# Mutating a nanobody against a bacterial polyketide cyclase

The target is a bacterial polyketide cyclase, and the binder is a 122-residue nanobody. The site spans a helix, several strands and nearby loops. Every structure and binding outcome here is a computed prediction, not an assay result.

Target sequence: MTDRDDIIDVLVRYATGIDRRDWPLFRTVFTEDCVLDYGEIGSWDGVDAVTEFMEQTHAMAGHTLHRMSNHAITVAGDTATARTYIDALVLAQNNNSGVNAVGFYDDELVRTGHGWHISRRKFTPVRVVGV

Starting nanobody: QVQLQESGGGLVQAGGSLRLSCAVSGSSLGRYIMDWYRQAPGKQRELVASLFLYLPIKYADSVKGRFTITRDNAKNTVYLQMNSLKPEDTAVYYCHARPNYRGRRYGREEYWGQGTQVTVSS

Residues are numbered sequentially along each chain, not by an antibody scheme. Mutations are always in the nanobody, and each design is compared with its parent, the best design so far.

1. Problem: Arg105 in CDR3 forms a salt bridge with target Asp37. Should we expect Arg105 to Gly to leave binding intact, or change it? Solution: Leave it intact, the prediction says. Glycine makes no lasting contact, so the bridge seems dispensable, and the parent stays.

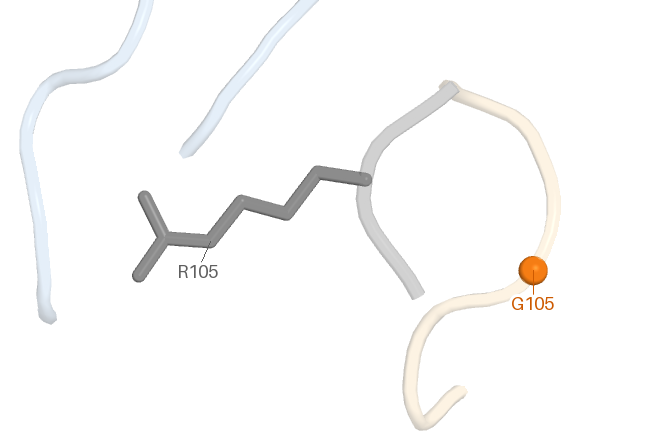
Arg105 to Gly, with the old binder overlaid on the new pose and no target residue near enough to draw (close-ups show old side chains gray, new ones orange and target residues blue). In every panel, a dashed line is a polar contact in that particular model; some don't hold up in repeat predictions, and the text doesn't count them.

2. Problem: In CDR3, Arg102 pairs its backbone with target Ser43 and Asp45, rests on Trp44 and forms a salt bridge with Glu52; Gly103 grazes Asp45. Does Arg102 to Tyr with Gly103 to Leu affect binding? Solution: It seems to: predicted binding weakens sharply, with no reliable placement of the nanobody. Lost charge or lost flexibility could be responsible.

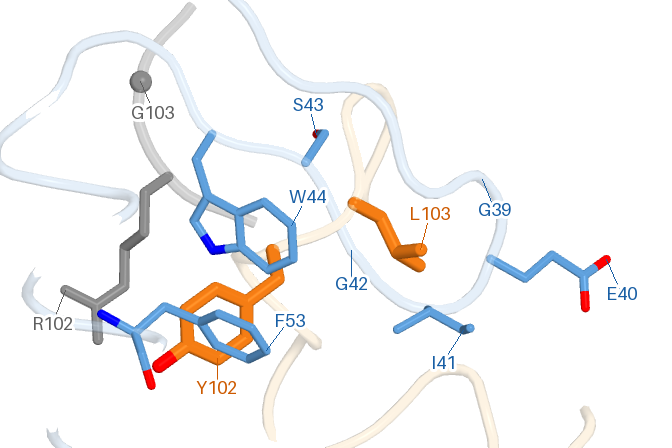
Arg102 to Tyr and Gly103 to Leu, overlaid on the parent's pose near target Ser43 and Trp44.

3. Problem: Gly103 grazes target Asp45, which Arg104 holds through a salt bridge and a backbone hydrogen bond. Is Gly103 to Tyr with Arg104 to Lys predicted to strengthen or weaken binding? Solution: Weaken it. Tyr103 only brushes target Ser43, and Lys104 only brushes Asp45. Nanobody Asn100 and Arg102 lose their backbone pairing with that strand, suggesting that loop shape matters beyond charge.

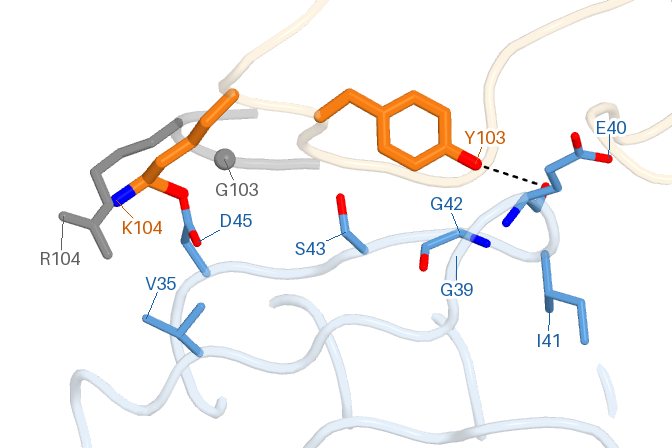
Gly103 to Tyr and Arg104 to Lys near target Ser43 and Asp45.

4. Problem: Gly30 in CDR1 skims target Glu40, while Leu55 in CDR2 sits against target Val90, Ala92, Gly98 and Val99. Should we expect Gly30 to Leu with Leu55 to His to change binding? Solution: Yes, much for the worse in the model. Leu30 still skims Glu40, and His55 merely grazes target Thr57 and Val90. A polar ring may suit this greasy patch poorly, though neither mutation is tested alone.

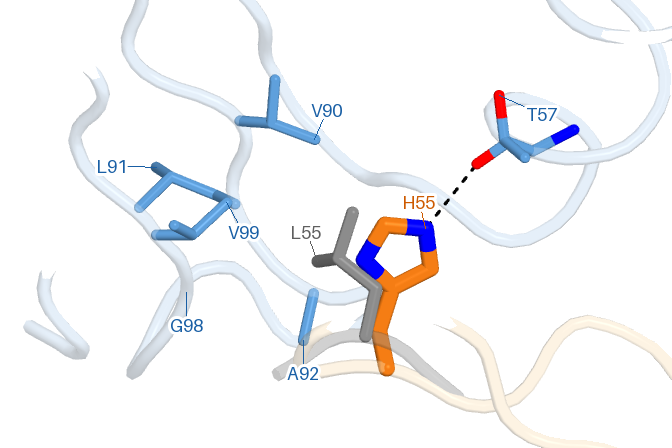
Leu55 to His near target Val90, Ala92 and Val99.

5. Problem: Ile57 in CDR2 touches target Thr57, and Tyr101 in CDR3 lies on target Gly42 and Ser43. Does Ile57 to Val with Tyr101 to Glu affect binding? Solution: Apparently so: predicted binding weakens. These contacts persist, and Glu101 adds a hydrogen bond to Ser43. However, nanobody Asn100 loses its backbone bond to Ser43 and its contact with target Phe53, which may outweigh the gain.

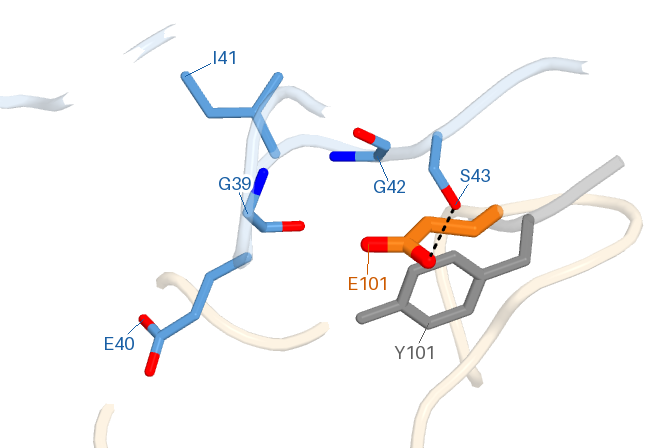
Tyr101 to Glu near target Gly42 and Ser43.

6. Problem: Tyr54 in CDR2 covers target Val99, Val129 and Gly130, and Arg105 pairs with target Asp37. Is Tyr54 to Asp with Arg105 to Gly predicted to strengthen or weaken binding? Solution: Strengthen it, making this the new parent. Asp54 hydrogen-bonds to the Gly130 backbone, while Gly105 has no stable partner. Nanobody Leu53 replaces Leu55 on Val99, and Arg98 and Tyr106 reach target Gln56 and Ser43, respectively. Since Gly105 alone was neutral, Asp54 probably drives the gain.

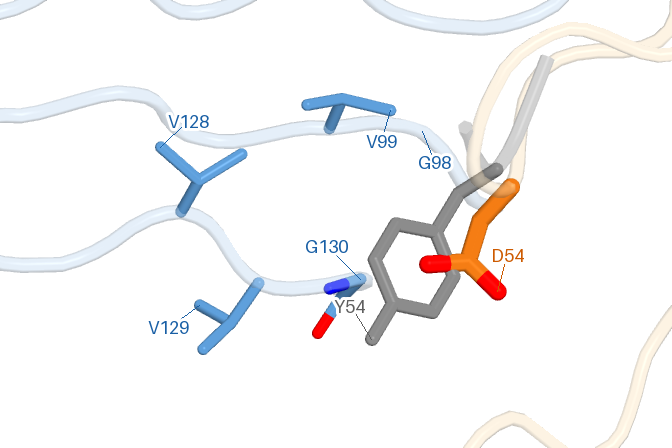
Tyr54 to Asp near target Val99, Val129 and Gly130.

7. Problem: Gly30 lightly touches target Glu40 and Ile41, and Tyr101 lies on target Gly42 and Ser43. Should we expect Gly30 to Ser with Tyr101 to Thr to change binding? Solution: Yes, for the better by prediction, and both carry forward. Ser30 only skims Glu40, but Thr101 hydrogen-bonds to the Ser43 backbone, and nanobody Asn100 gains bonds to target Glu40 and Trp44. A closer fit along the strand may explain the pair's gain.

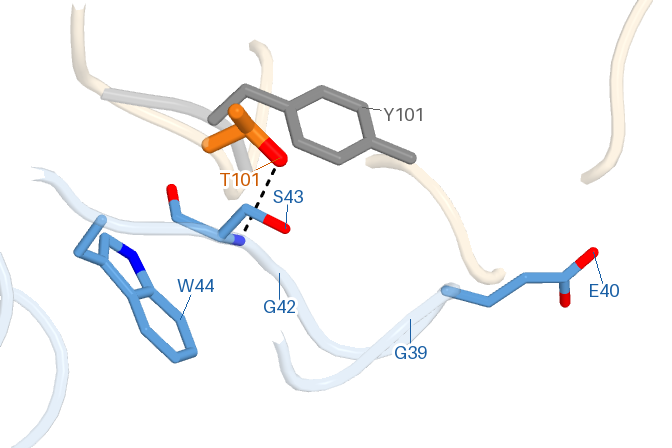
Tyr101 to Thr near target Gly42, Ser43 and Trp44.

8. Problem: Phe52 in CDR2 nestles against target Ile41, Phe53 and Thr57, while Thr101 bonds to target Ser43. Does Phe52 to Ala with Thr101 to Ser affect binding? Solution: It seems to: predicted binding falls steeply, and no convincing complex emerges. Removing the ring plausibly leaves a hydrophobic gap, though this design cannot separate the mutations.

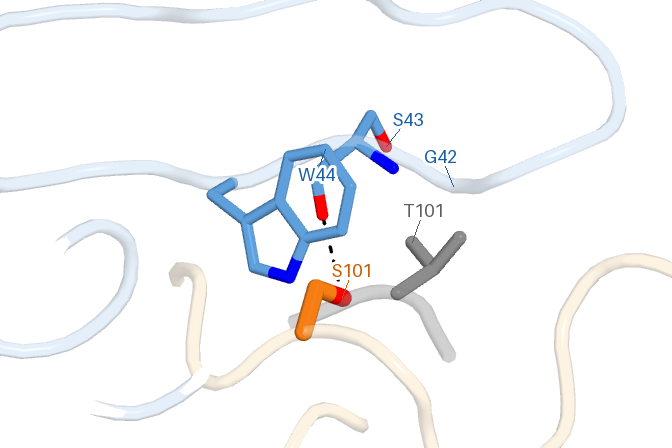
Thr101 to Ser near target Gly42, Ser43 and Trp44.

9. Problem: Phe52 contacts target Ile41, Phe53 and Thr57, and Asp54 bonds to target Gly130. Is Phe52 to Ser with Asp54 to Leu predicted to strengthen or weaken binding? Solution: Weaken it greatly, leaving the pose uncertain. Serine cannot replace the ring's bulk, and leucine's side chain cannot hydrogen-bond, so either could be at fault.

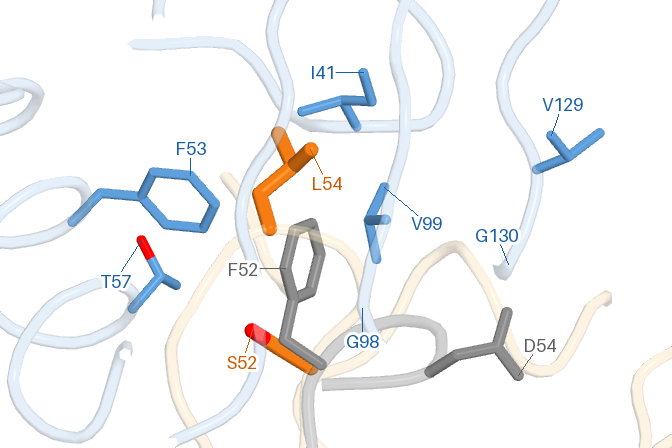
Phe52 to Ser and Asp54 to Leu, overlaid on the parent's pose near target Phe53 and Gly130.

10. Problem: Ile57 leans on target Gln56 and Thr57, and Arg104 holds target Asp45. Should we expect Ile57 to His with Arg104 to His to change binding? Solution: Yes, the prediction is far worse, with no dependable pose. Mostly uncharged histidine may replace neither isoleucine's hydrophobic fit nor arginine's salt bridge.

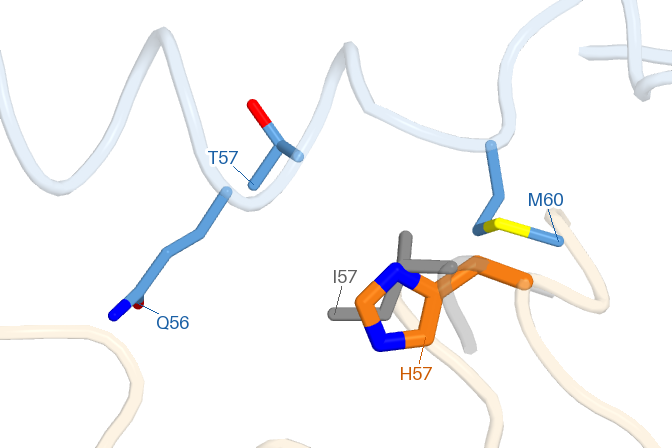
Ile57 to His near target Gln56, Thr57 and Met60.

11. Problem: Leu53 in CDR2 rests on target Val99. Does Leu53 to Ile affect binding? Solution: It appears to: predicted binding weakens. Ile53 keeps that contact, and nanobody Ser30 even gains a hydrogen bond to target Glu40, so the contacts don't explain the decline.

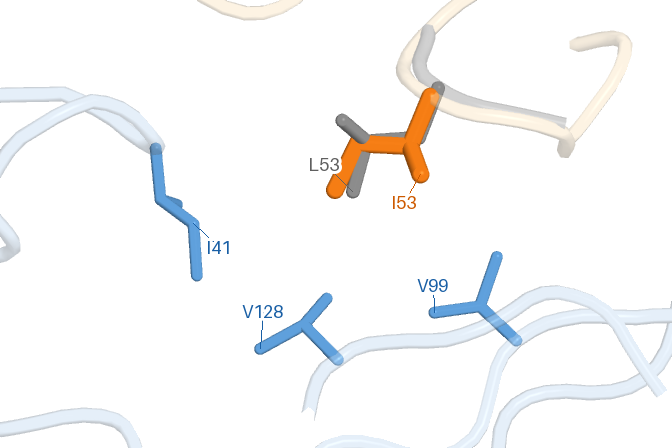
Leu53 to Ile near target Ile41, Val99 and Val128.

12. Problem: The parent still has Leu53 against target Val99. Is Leu53 to Trp predicted to strengthen or weaken binding? Solution: Neither; predicted binding stays about the same, and the parent remains. Trp53 rests on target Val128 instead, apparently trading one hydrophobic contact for another.

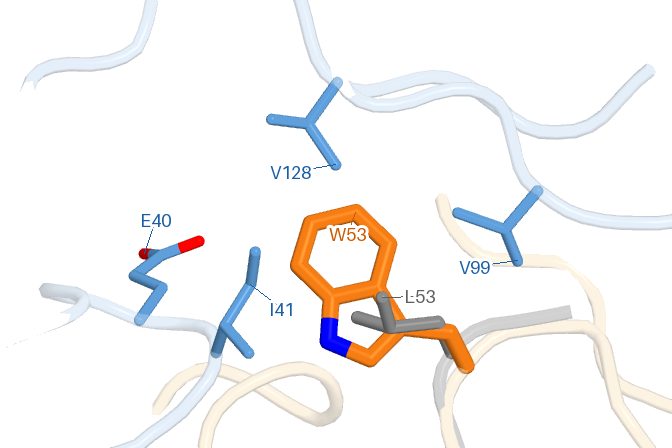
Leu53 to Trp near target Val99 and Val128.

13. Problem: Ser30 skims target Glu40, and Leu53 touches target Val99. Should we expect Ser30 to Gly with Leu53 to Ile to change binding? Solution: Yes, much for the worse in the model. Gly30 still skims Glu40, and Ile53 touches Val99 and Val128. The drop exceeds that of Ile53 alone, suggesting that Ser30 helps, perhaps by steadying CDR1.

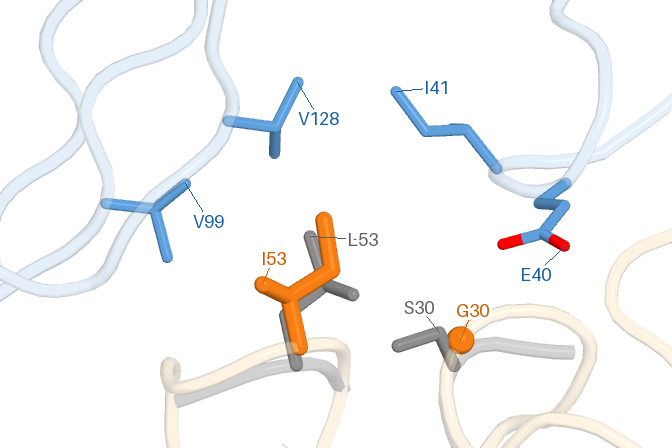
Ser30 to Gly and Leu53 to Ile near target Glu40, Val99 and Val128.

14. Problem: Asp54 hydrogen-bonds to the backbone of target Gly130. Does Asp54 to Met affect binding? Solution: It seems to: predicted binding weakens. Met54 spreads over target Val99, Val129 and Gly130 without that bond, and nanobody Thr101 loses its bond to target Ser43. Extra hydrophobic contact apparently fails to compensate.

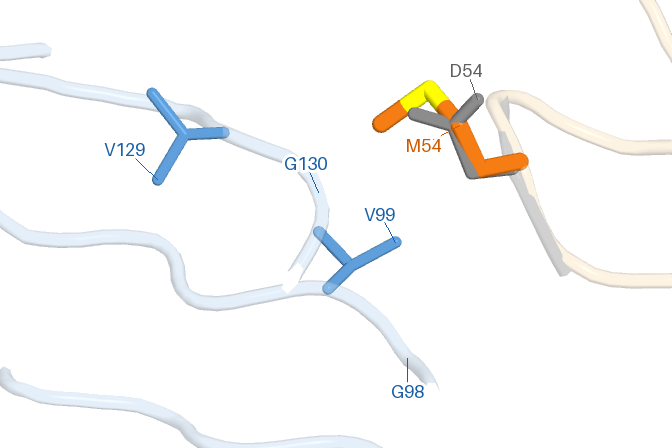
Asp54 to Met near target Val99, Val129 and Gly130.

15. Problem: Phe52 meets target Ile41, Phe53 and Thr57, and Leu55 meets target Val90 and Ala92. Is Phe52 to Leu with Leu55 to Ile predicted to strengthen or weaken binding? Solution: Weaken it severely, with no trustworthy pose. Both replacements are hydrophobic, so shape probably matters at one or both positions.

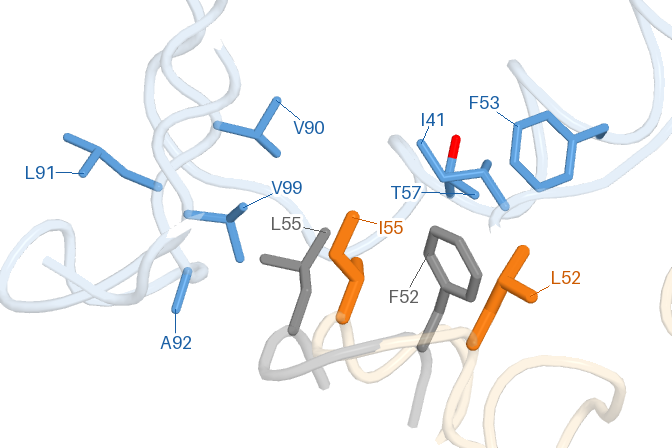
Phe52 to Leu and Leu55 to Ile near target Phe53, Val90 and Ala92.

16. Problem: Asp54 sits against target Gly130, bonded to its backbone. Should we expect Asp54 to Tyr, the starting residue, to change binding? Solution: Yes, for the worse by prediction. Tyr54 again covers target Val99, Val129 and Gly130, but the bond disappears. Nanobody Leu53, Arg98 and Asn100 also lose contacts, suggesting that aspartate helps seat the wider interface.

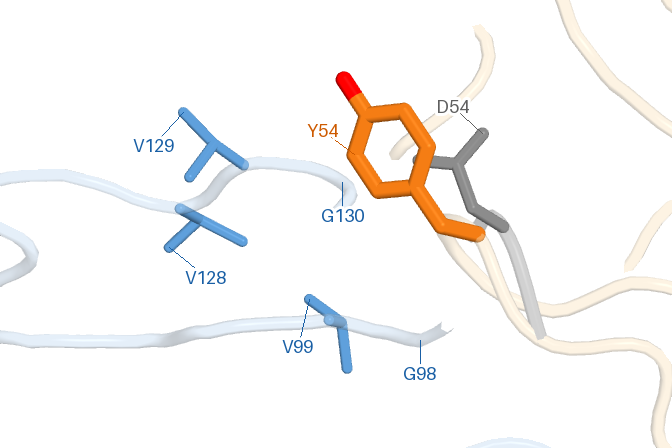
Asp54 to Tyr near target Val99, Val129 and Gly130.

17. Problem: Thr101 touches target Ser43 and hydrogen-bonds to its backbone. Does Thr101 to Ser affect binding? Solution: It seems to: predicted binding improves, and the mutation stays. Ser101 keeps these contacts, while nanobody Ser28 gains a bond to target Glu40 and Asn100 loses one. Threonine's methyl seems unnecessary, though the gain has no clear explanation. This points to Ala52 as the likely problem in design 8.

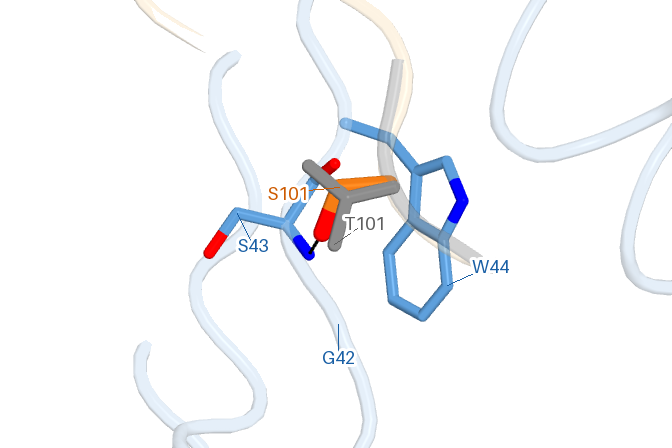
Thr101 to Ser near target Gly42, Ser43 and Trp44.

Design 17 is the best overall, carrying Gly30 to Ser, Tyr54 to Asp, Tyr101 to Ser and Arg105 to Gly. It is predicted to bind far better than the starting nanobody, with a confidently modelled interface.

Final nanobody: QVQLQESGGGLVQAGGSLRLSCAVSGSSLSRYIMDWYRQAPGKQRELVASLFLDLPIKYADSVKGRFTITRDNAKNTVYLQMNSLKPEDTAVYYCHARPNSRGRGYGREEYWGQGTQVTVSS

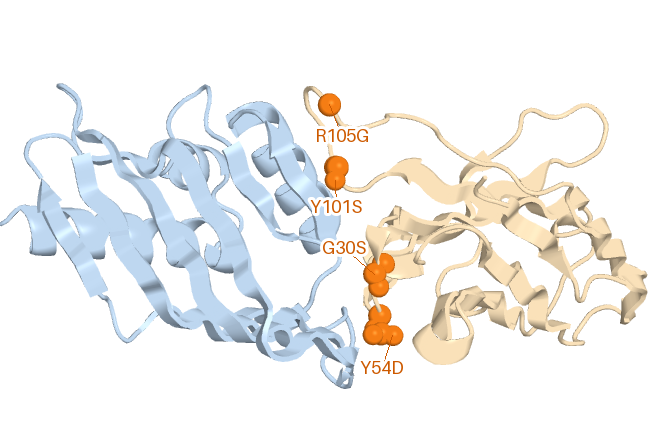
The final complex, with the target pale blue, the nanobody pale orange and mutated side chains as orange spheres.

So what does this target want? In CDR2, the predictions favor aromatic Phe52 against target Ile41 and Phe53, Leu55 against target Val90 and Ala92, and Ile57 on the target helix, although these positions were only mutated alongside others. Nanobody position 54 does best with aspartate bonding to the target Gly130 backbone, and position 53 accepts leucine or tryptophan.

In CDR3, they favor close hydrogen bonding along the target strand from Ile41 to Asp45, using Asn100, a small hydroxyl side chain at 101, and the backbones of Arg102 and Arg104. Arg102 also supplies a positive charge for target Glu52, whereas Arg105 is expendable. In CDR1, serine is preferred at 30, beside target Glu40.

The predictions argue against isoleucine at nanobody position 53 and methionine or tyrosine at 54. More tentatively, they discourage shrinking Phe52, placing histidine at 55, 57 or 104, and adding bulk at Gly103.